Shaping a minibinder for a DUF4251 domain

The surface covered by the binder was made mostly of loops, with a few strand residues among them. It offered several arginines, two prominent acidic side chains and an aromatic patch formed by a tyrosine and a tryptophan. It belonged to a DUF4251 domain-containing protein from Chitinophagaceae, of which the sequence below may be a single domain.

Target sequence: MKQWTALSIIALAFAACGTPKTYFNATVRNTIEANQLPINQVQFYVDRDVELKREVASGSTKVSAGVVKLENGRFVNIITLKKNTPGVCIKTYPDKMDISFEVGDGKFLTFGKLKRDDRAPYTLYADSWHNDMGAITYDGKQYYILARGSEARLMIKKSVLNSSKVEKREMKGRKVTG

Starting design, a minibinder of 77 residues: MSARDLARRLMERLREVRESASGEAARTYDEMLARLQAYLDGDDSGVQKVGDLISASDVDDSVISLFSRFRNKAFDE

Co-folded model of the target and the binder:
Amino acid sequence: MKQWTALSIIALAFAACGTPKTYFNATVRNTIEANQLPINQVQFYVDRDVELKREVASGSTKVSAGVVKLENGRFVNIITLKKNTPGVCIKTYPDKMDISFEVGDGKFLTFGKLKRDDRAPYTLYADSWHNDMGAITYDGKQYYILARGSEARLMIKKSVLNSSKVEKREMKGRKVTG
Amino acid sequence: MSARDLARRLMERLREVRESASGEAARTYDEMLARLQAYLDGDDSGVQKVGDLISASDVDDSVISLFSRFRNKAFDE
Repeated sequence: MKQWTALSIIALAFAACGTPKTYFNATVRNTIEANQLPINQVQFYVDRDVELKREVASGSTKVSAGVVKLENGRFVNIITLKKNTPGVCIKTYPDKMDISFEVGDGKFLTFGKLKRDDRAPYTLYADSWHNDMGAITYDGKQYYILARGSEARLMIKKSVLNSSKVEKREMKGRKVTG
Repeated sequence: MSARDLARRLMERLREVRESASGEAARTYDEMLARLQAYLDGDDSGVQKVGDLISASDVDDSVISLFSRFRNKAFDE
């Protein structure tokens, strides 16, 4: 077991007291895959609040995915993902993962890593950019990612890395028959 | 716009917010500038540290947004 990587990651996460968690990166992903643990059975968490903001048309009353607020005389739909909300990986890519934090088609966020840094945490990824604000499609609608949460990172419980199993068997030998 | 162009824009914004910063905030912005200059010089090992500083510090929203754009572009290159 390579405890040094897990210990380093845990030290970075000590500000989030409670259940021990570690940042999810390519090194951690490789460990999980080497232990043959299905990634869709791993519980994921985020390290900070994320707010998605969308301007809604006048007279719209859609509140199913968030809170409608008035800003400068306009209706704004805000969806909040709170720190430590549990999520499930629904799709993997070589350097990215789609994580769902609530049930529904199109209800996921994408997290990715730098290709050349296996220790960098998987961090929130935007589909497009408008005036330096990241945008994603969520629940079939375009939302902007507010700056405070735009660098949100994935975490897992450290215990996931300790779920290895040891299996032993002996070769029973073969005798010459006669 | 390339990840290098975004890094330069981010450094320009950092210099602007740095002008009115002092103490620990000023040191935070100076470290971000150093890490981004290293990126421009071919060393991308410090990019994660910029993200760590954003996480640990009270950084201007415009810096956070522009860093996120830079990071996303750098993921693709």

The binder met this surface mainly through its fourth helix, helped by the third helix, nearby loops and one arginine from the first helix. Every structure and every effect on binding described here was predicted by computation, and none was measured. Each candidate was made from the best design so far and compared with it.

The first candidate put proline in place of Arg69, in the fourth helix, and was predicted to impair binding severely. The arginine had rested against the target's Trp129 and formed a salt bridge with its Asp132, whereas the variant could not be placed reliably. Proline both removes the charge and disrupts helices, so either effect could have been responsible.

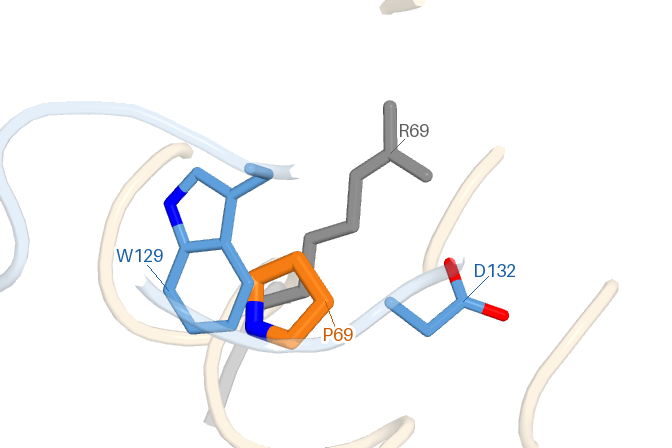
Proline (orange) in place of Arg69 (gray) is overlaid on the earlier pose, with target Trp129 and Asp132 in blue. Dashes in these pictures mark polar contacts in a single prediction; a bond that most other predictions lack is treated as absent in the text.

Next came tyrosine in place of Arg71 and lysine in place of Ala74, in the same helix. The predicted effect was strongly negative. Arg71 had lain against target Thr123 and paired with Glu151, while Ala74 had just grazed target Leu114. No dependable complex emerged. Losing the charge pair was a plausible cause, as was bringing a lysine near a basic target loop.

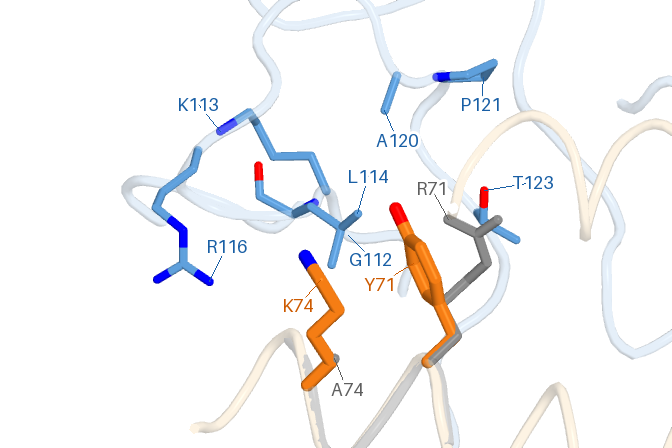
Tyrosine in place of Arg71 and lysine in place of Ala74 are overlaid on the earlier pose near target Leu114, Arg116 and Thr123.

Phenylalanine in place of Arg9, in the first helix, with alanine in place of Gly51, in the third, was predicted to diminish binding greatly. Arg9 had supplied another salt bridge to target Asp132, and Gly51 had lightly touched target Arg153. The variant's position was uncertain. Phenylalanine cannot pair with a carboxylate, and the added methyl group may have crowded a close approach.

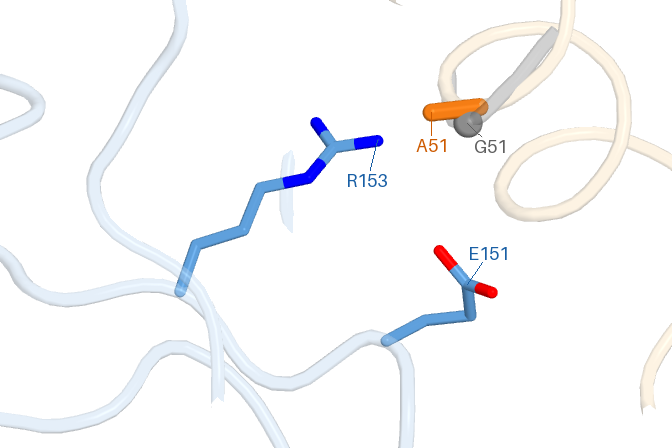
Alanine in place of Gly51 is shown with target Glu151 and Arg153.

For tyrosine in place of Arg69 with leucine in place of Phe75, the predicted effect was very negative. Phe75, near the end of the fourth helix, had covered target Gly112, Lys113, Leu114 and Tyr125. No trustworthy new contacts could be read, but leucine may have filled that broad site poorly, and tyrosine had no positive charge to offer target Asp132.

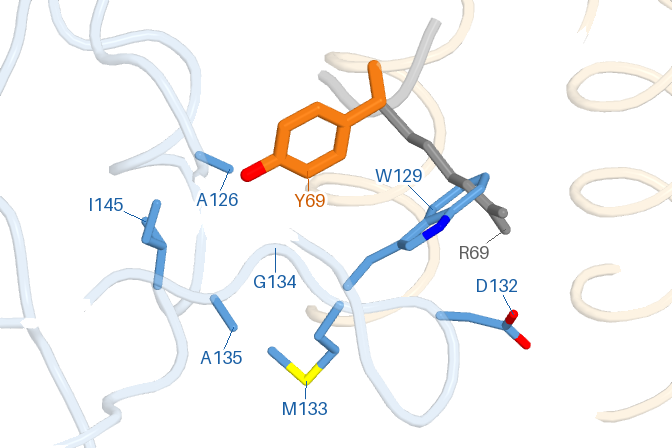
Tyrosine in place of Arg69 appears among target Ala126, Trp129, Asp132 and Met133.

A candidate with asparagine in place of Ser68 and glutamate in place of Asp76, both in the fourth helix, was predicted to impair binding sharply. Ser68 had sat against target Trp129 while hydrogen bonding to Ser150 and Glu151, and Asp76 had hydrogen bonded to target Tyr125. The variant found no clear placement. Both replacements stayed polar but grew longer, suggesting that reach mattered at one or both sites.

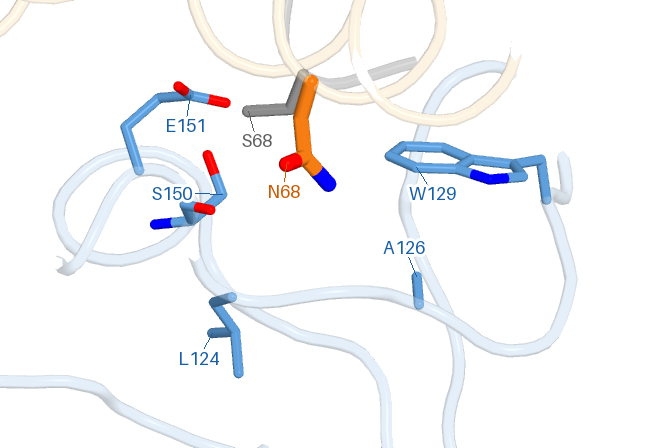
Asparagine in place of Ser68 is overlaid on the earlier pose beside target Trp129, Ser150 and Glu151.

Tyrosine in place of Arg9 was then combined with glycine in place of Arg69, and the predicted effect was strongly negative. Both binder arginines that had paired with target Asp132 were gone, and no convincing complex remained. Glycine may also have loosened the fourth helix.

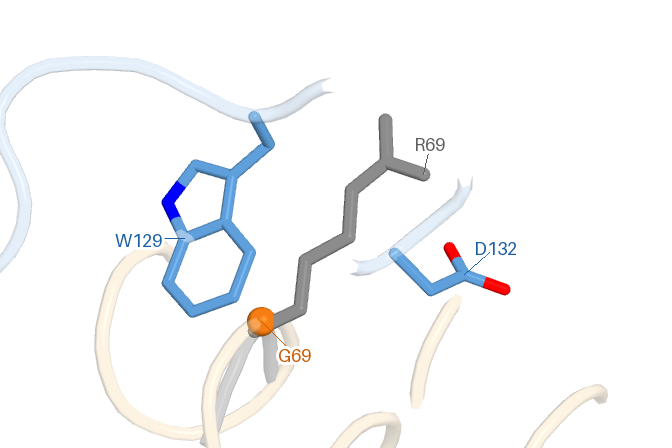
Glycine in place of Arg69 is overlaid on the earlier pose with target Trp129 and Asp132.

Glutamate in place of Ser68, on its own, was predicted to diminish binding steeply. The serine's snug hydrogen bonding gave way to an unresolved binding mode. A longer, negative side chain probably fitted badly beside target Trp129 and was repelled by target Glu151. Crowding would also be consistent with the earlier asparagine candidate.

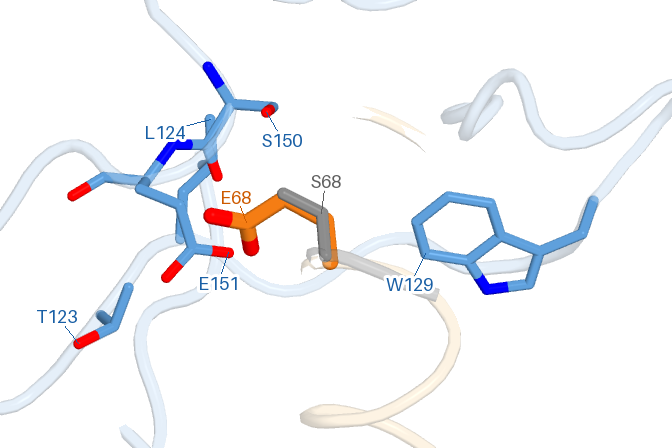
Glutamate in place of Ser68 is overlaid on the earlier pose near target Trp129, Ser150 and Glu151.

Leucine in place of Ala74, on its own, was predicted to improve binding. Where alanine had only brushed target Leu114, leucine packed against it, although the binder's Val47 lost its own contact with that residue. The longer nonpolar side chain likely buried more hydrophobic surface, without the charge of the lysine tried earlier. This candidate succeeded the starting design as the best design so far.

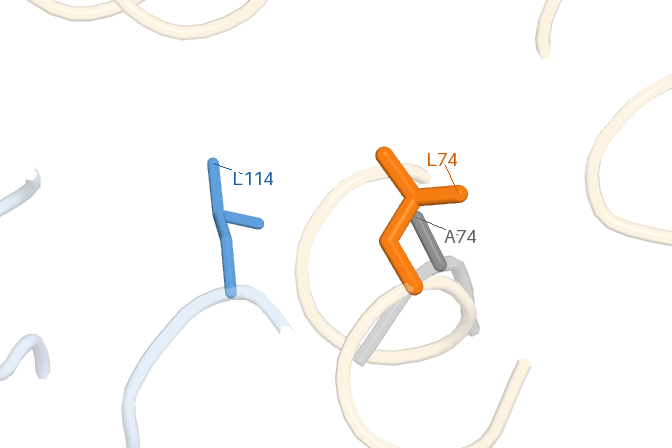
Leucine in place of Ala74 is shown with target Leu114.

With Leu74 carried forward, asparagine in place of Asp76 had a strongly negative predicted effect. In this background the aspartate had made only glancing contact with target Lys96, Lys115 and Tyr125, yet the variant could not be positioned with confidence. Such light contacts did not explain the size of the effect, though attraction between the carboxylate and the two lysines may have mattered.

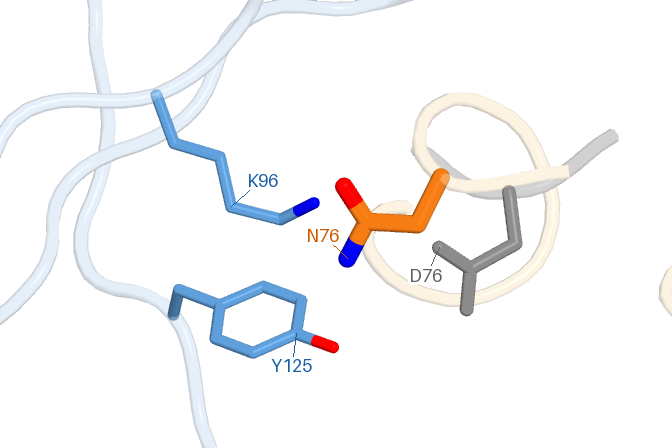
Asparagine in place of Asp76 is overlaid on the earlier pose with target Lys96 and Tyr125.

Another candidate joined asparagine in place of Ser68 to phenylalanine in place of Asn72, one helical turn away. It was predicted to impair binding greatly. Asn72 had nestled against target Tyr125 and Trp129 and hydrogen bonded to the backbone of Ala126, a bond that a phenyl ring cannot make. No reliable arrangement was found, and because Ser68 and its hydrogen bonds were also at stake, neither replacement could be singled out.

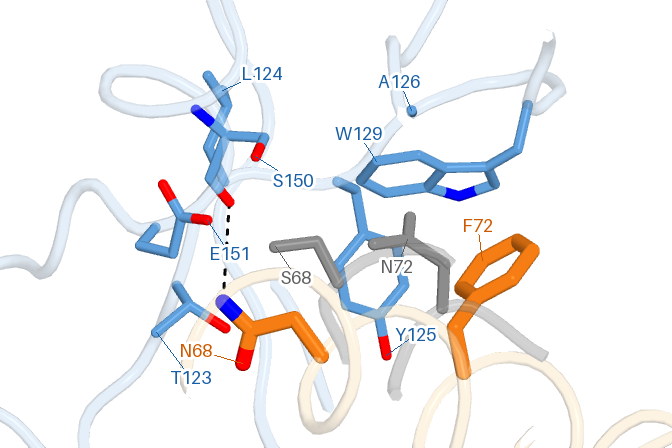
Phenylalanine in place of Asn72 and asparagine in place of Ser68 appear with target Tyr125, Ala126, Trp129, Ser150 and Glu151.

Glutamate in place of Gln48, in the third helix, and glutamate in place of Asp61, in the fourth, were together predicted to boost binding. Glu48 kept the glutamine's contacts with target Ala120 and Pro121. Glu61 kept the contact with target Ala147 and the salt bridge to Arg148, and now also lay against that arginine. Elsewhere, binder Asn72 and Leu74 gained hydrogen bonds to the backbone of target Leu124 and Lys115, respectively, while Gly51 lost a hydrogen bond to target Arg153 and Asn72 came away from target Tyr125. Extra negative charge near a basic surface and longer reach at position 61 could each have helped. Both replacements were carried forward.

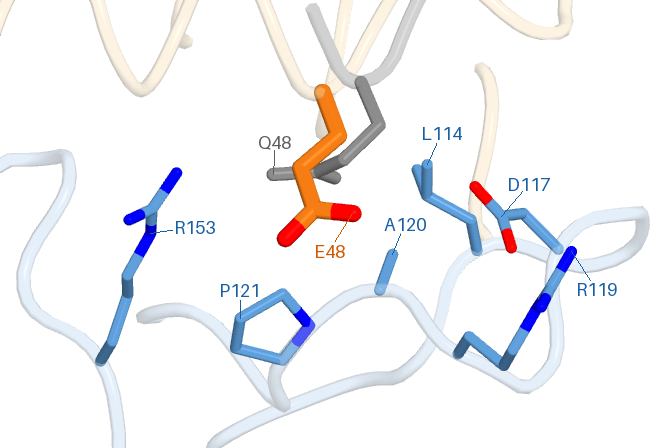
Glutamate in place of Gln48 is shown near target Arg119, Ala120, Pro121 and Arg153.

Tyrosine in place of Arg9, now tried alone, was predicted to diminish binding. The salt bridge to target Asp132 disappeared, and the tyrosine found no lasting partner. The two newly gained backbone hydrogen bonds also went, as did the contact of Phe75 with target Thr123, though Asn72 returned to target Tyr125. The charge at position 9 therefore seemed useful in its own right, and the arginine stayed.

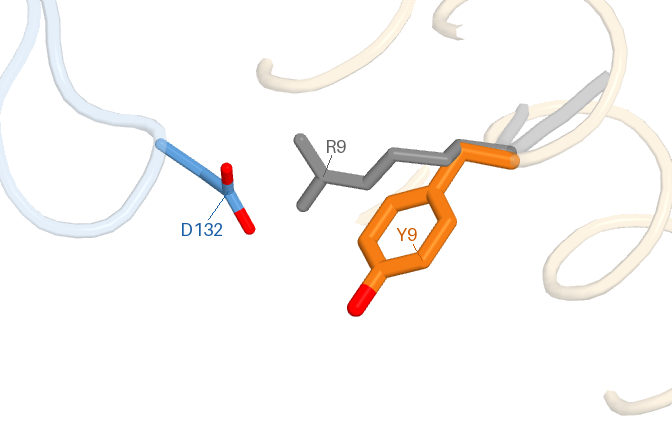
Tyrosine in place of Arg9 is shown with target Asp132.

For alanine in place of Ser65, in the fourth helix, with tryptophan in place of Glu77, at the binder's tip, the predicted effect was very negative. Both original residues had only skimmed the target. Ala65 now rested on target Asp132, and Trp77 spread over target Asp95, Lys96, Gly112 and Tyr125, with a backbone hydrogen bond to Asp95. However, binder Asn72, Leu74 and Asp76 lost contacts with target Leu124, Leu114 and Lys115, respectively. The new contacts may have come at the price of shifting the end of the helix from a better seat.

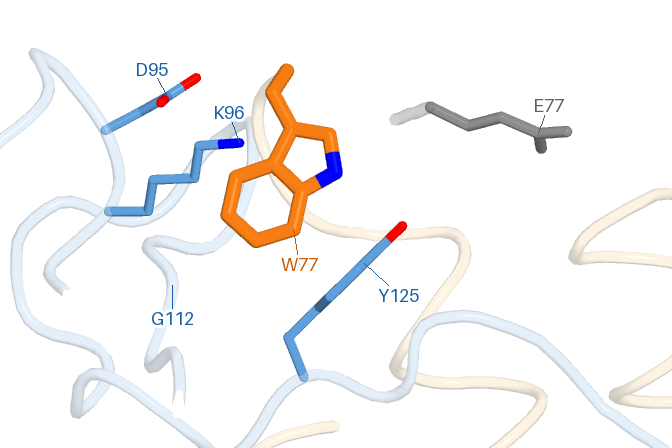
Tryptophan in place of Glu77 is shown with target Asp95, Lys96, Gly112 and Tyr125, with the old binder overlaid on the new pose.

Histidine in place of Phe67 and methionine in place of Phe75, both in the fourth helix, had a positive predicted effect. His67 kept the ring's contact with target Glu151 and added a hydrogen bond to it. Met75 still covered target Gly112, Lys113, Thr123 and Tyr125, but no longer Leu114. Among other shifts, binder Ser68 traded packing against target Trp129 for closer contact with Glu151. A polar ring plausibly suited the carboxylate better, and flexible methionine may have adapted well to its site, but the two were not tested apart. Both entered the best design so far.

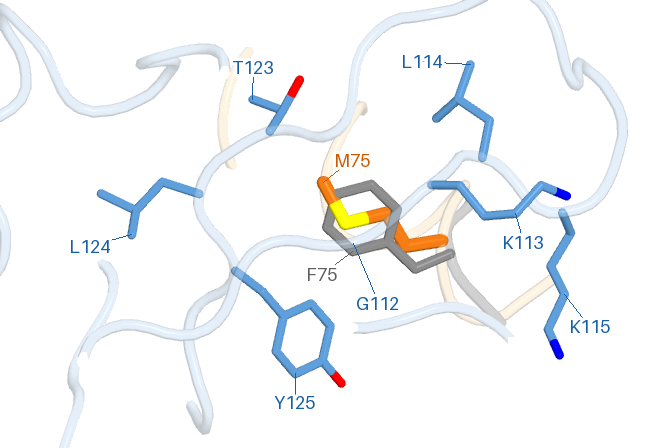
Methionine in place of Phe75 appears among target Gly112, Lys113, Leu114, Thr123 and Tyr125.

Leucine in place of Arg9 with threonine in place of Arg69 was predicted to impair binding severely. Neither new side chain could restore the salt bridges to target Asp132, and the binder had no well-defined position. This echoed the earlier removal of both arginines and again suggested that the aspartate needed positive partners.

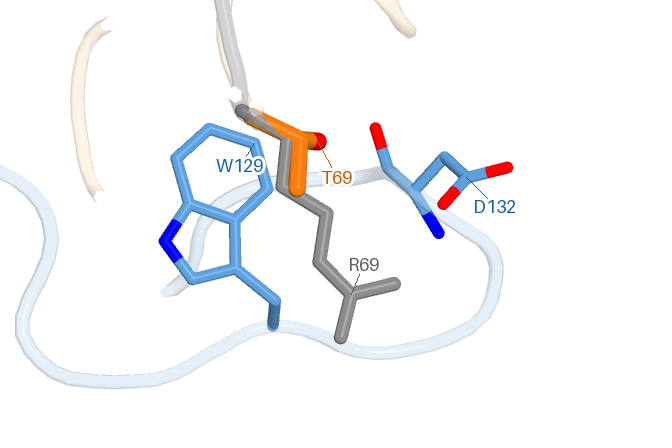
Threonine in place of Arg69 is overlaid on the earlier pose with target Trp129 and Asp132.

Methionine in place of Arg69 with isoleucine in place of Asp76 was predicted to diminish binding greatly. Met69 preserved the packing against target Trp129 and Asp132, but not the salt bridge. Asp76 had by then formed a salt bridge with target Lys96 and a hydrogen bond with Tyr125, whereas isoleucine merely grazed target Lys115 and Tyr125. Binder Glu61 also lost its hold on target Arg148. Nonpolar contact apparently could not stand in for the lost charge pairs.

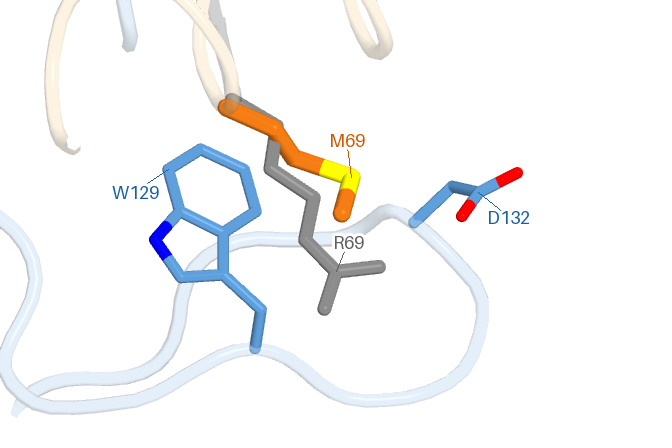
Methionine in place of Arg69 is shown with target Trp129 and Asp132.

The best design overall carried glutamate in place of both Gln48 and Asp61, histidine in place of Phe67, leucine in place of Ala74 and methionine in place of Phe75. Together these were predicted to improve binding greatly over the start, with a confidently modelled interface.

Final design: MSARDLARRLMERLREVRESASGEAARTYDEMLARLQAYLDGDDSGVEKVGDLISASDVDESVISLHSRFRNKLMDE

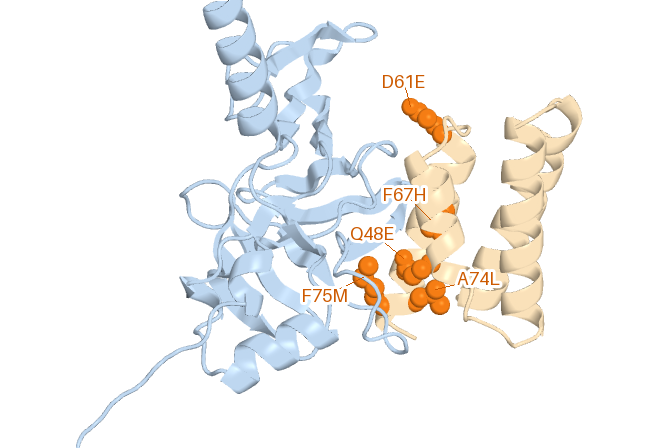
The whole final complex is shown with the target in pale blue, the binder in pale orange and the side chains that differ from the start as orange spheres.

The predictions favored a binder that answered the target's charges site by site. Arginines at binder positions 9 and 69 faced target Asp132. Acidic residues at 48 and 52 paired with target Arg153, those at 58 and 61 with Arg148, and aspartate at 76 with Lys96. The middle of the fourth helix did best with compact hydrogen bonding groups: serine at 68 for target Ser150 and Glu151, asparagine at 72 for the target backbone beside the aromatic patch, and histidine at 67 for Glu151. Arginine at 71 ended up hydrogen bonded to target Pro121 and Thr123. Nonpolar side chains were favored near the helix end, with methionine at 75, tested only alongside His67, and leucine at 74, although its main contact in the final model was a backbone hydrogen bond to target Lys115. The predictions argued against removing the partners of target Asp132, enlarging binder Ser68, neutralizing Asp76 or putting helix breakers in the fourth helix. Less certainly, since each came with a second replacement, they also argued against bulky aromatic residues at binder positions 71, 72 and 77.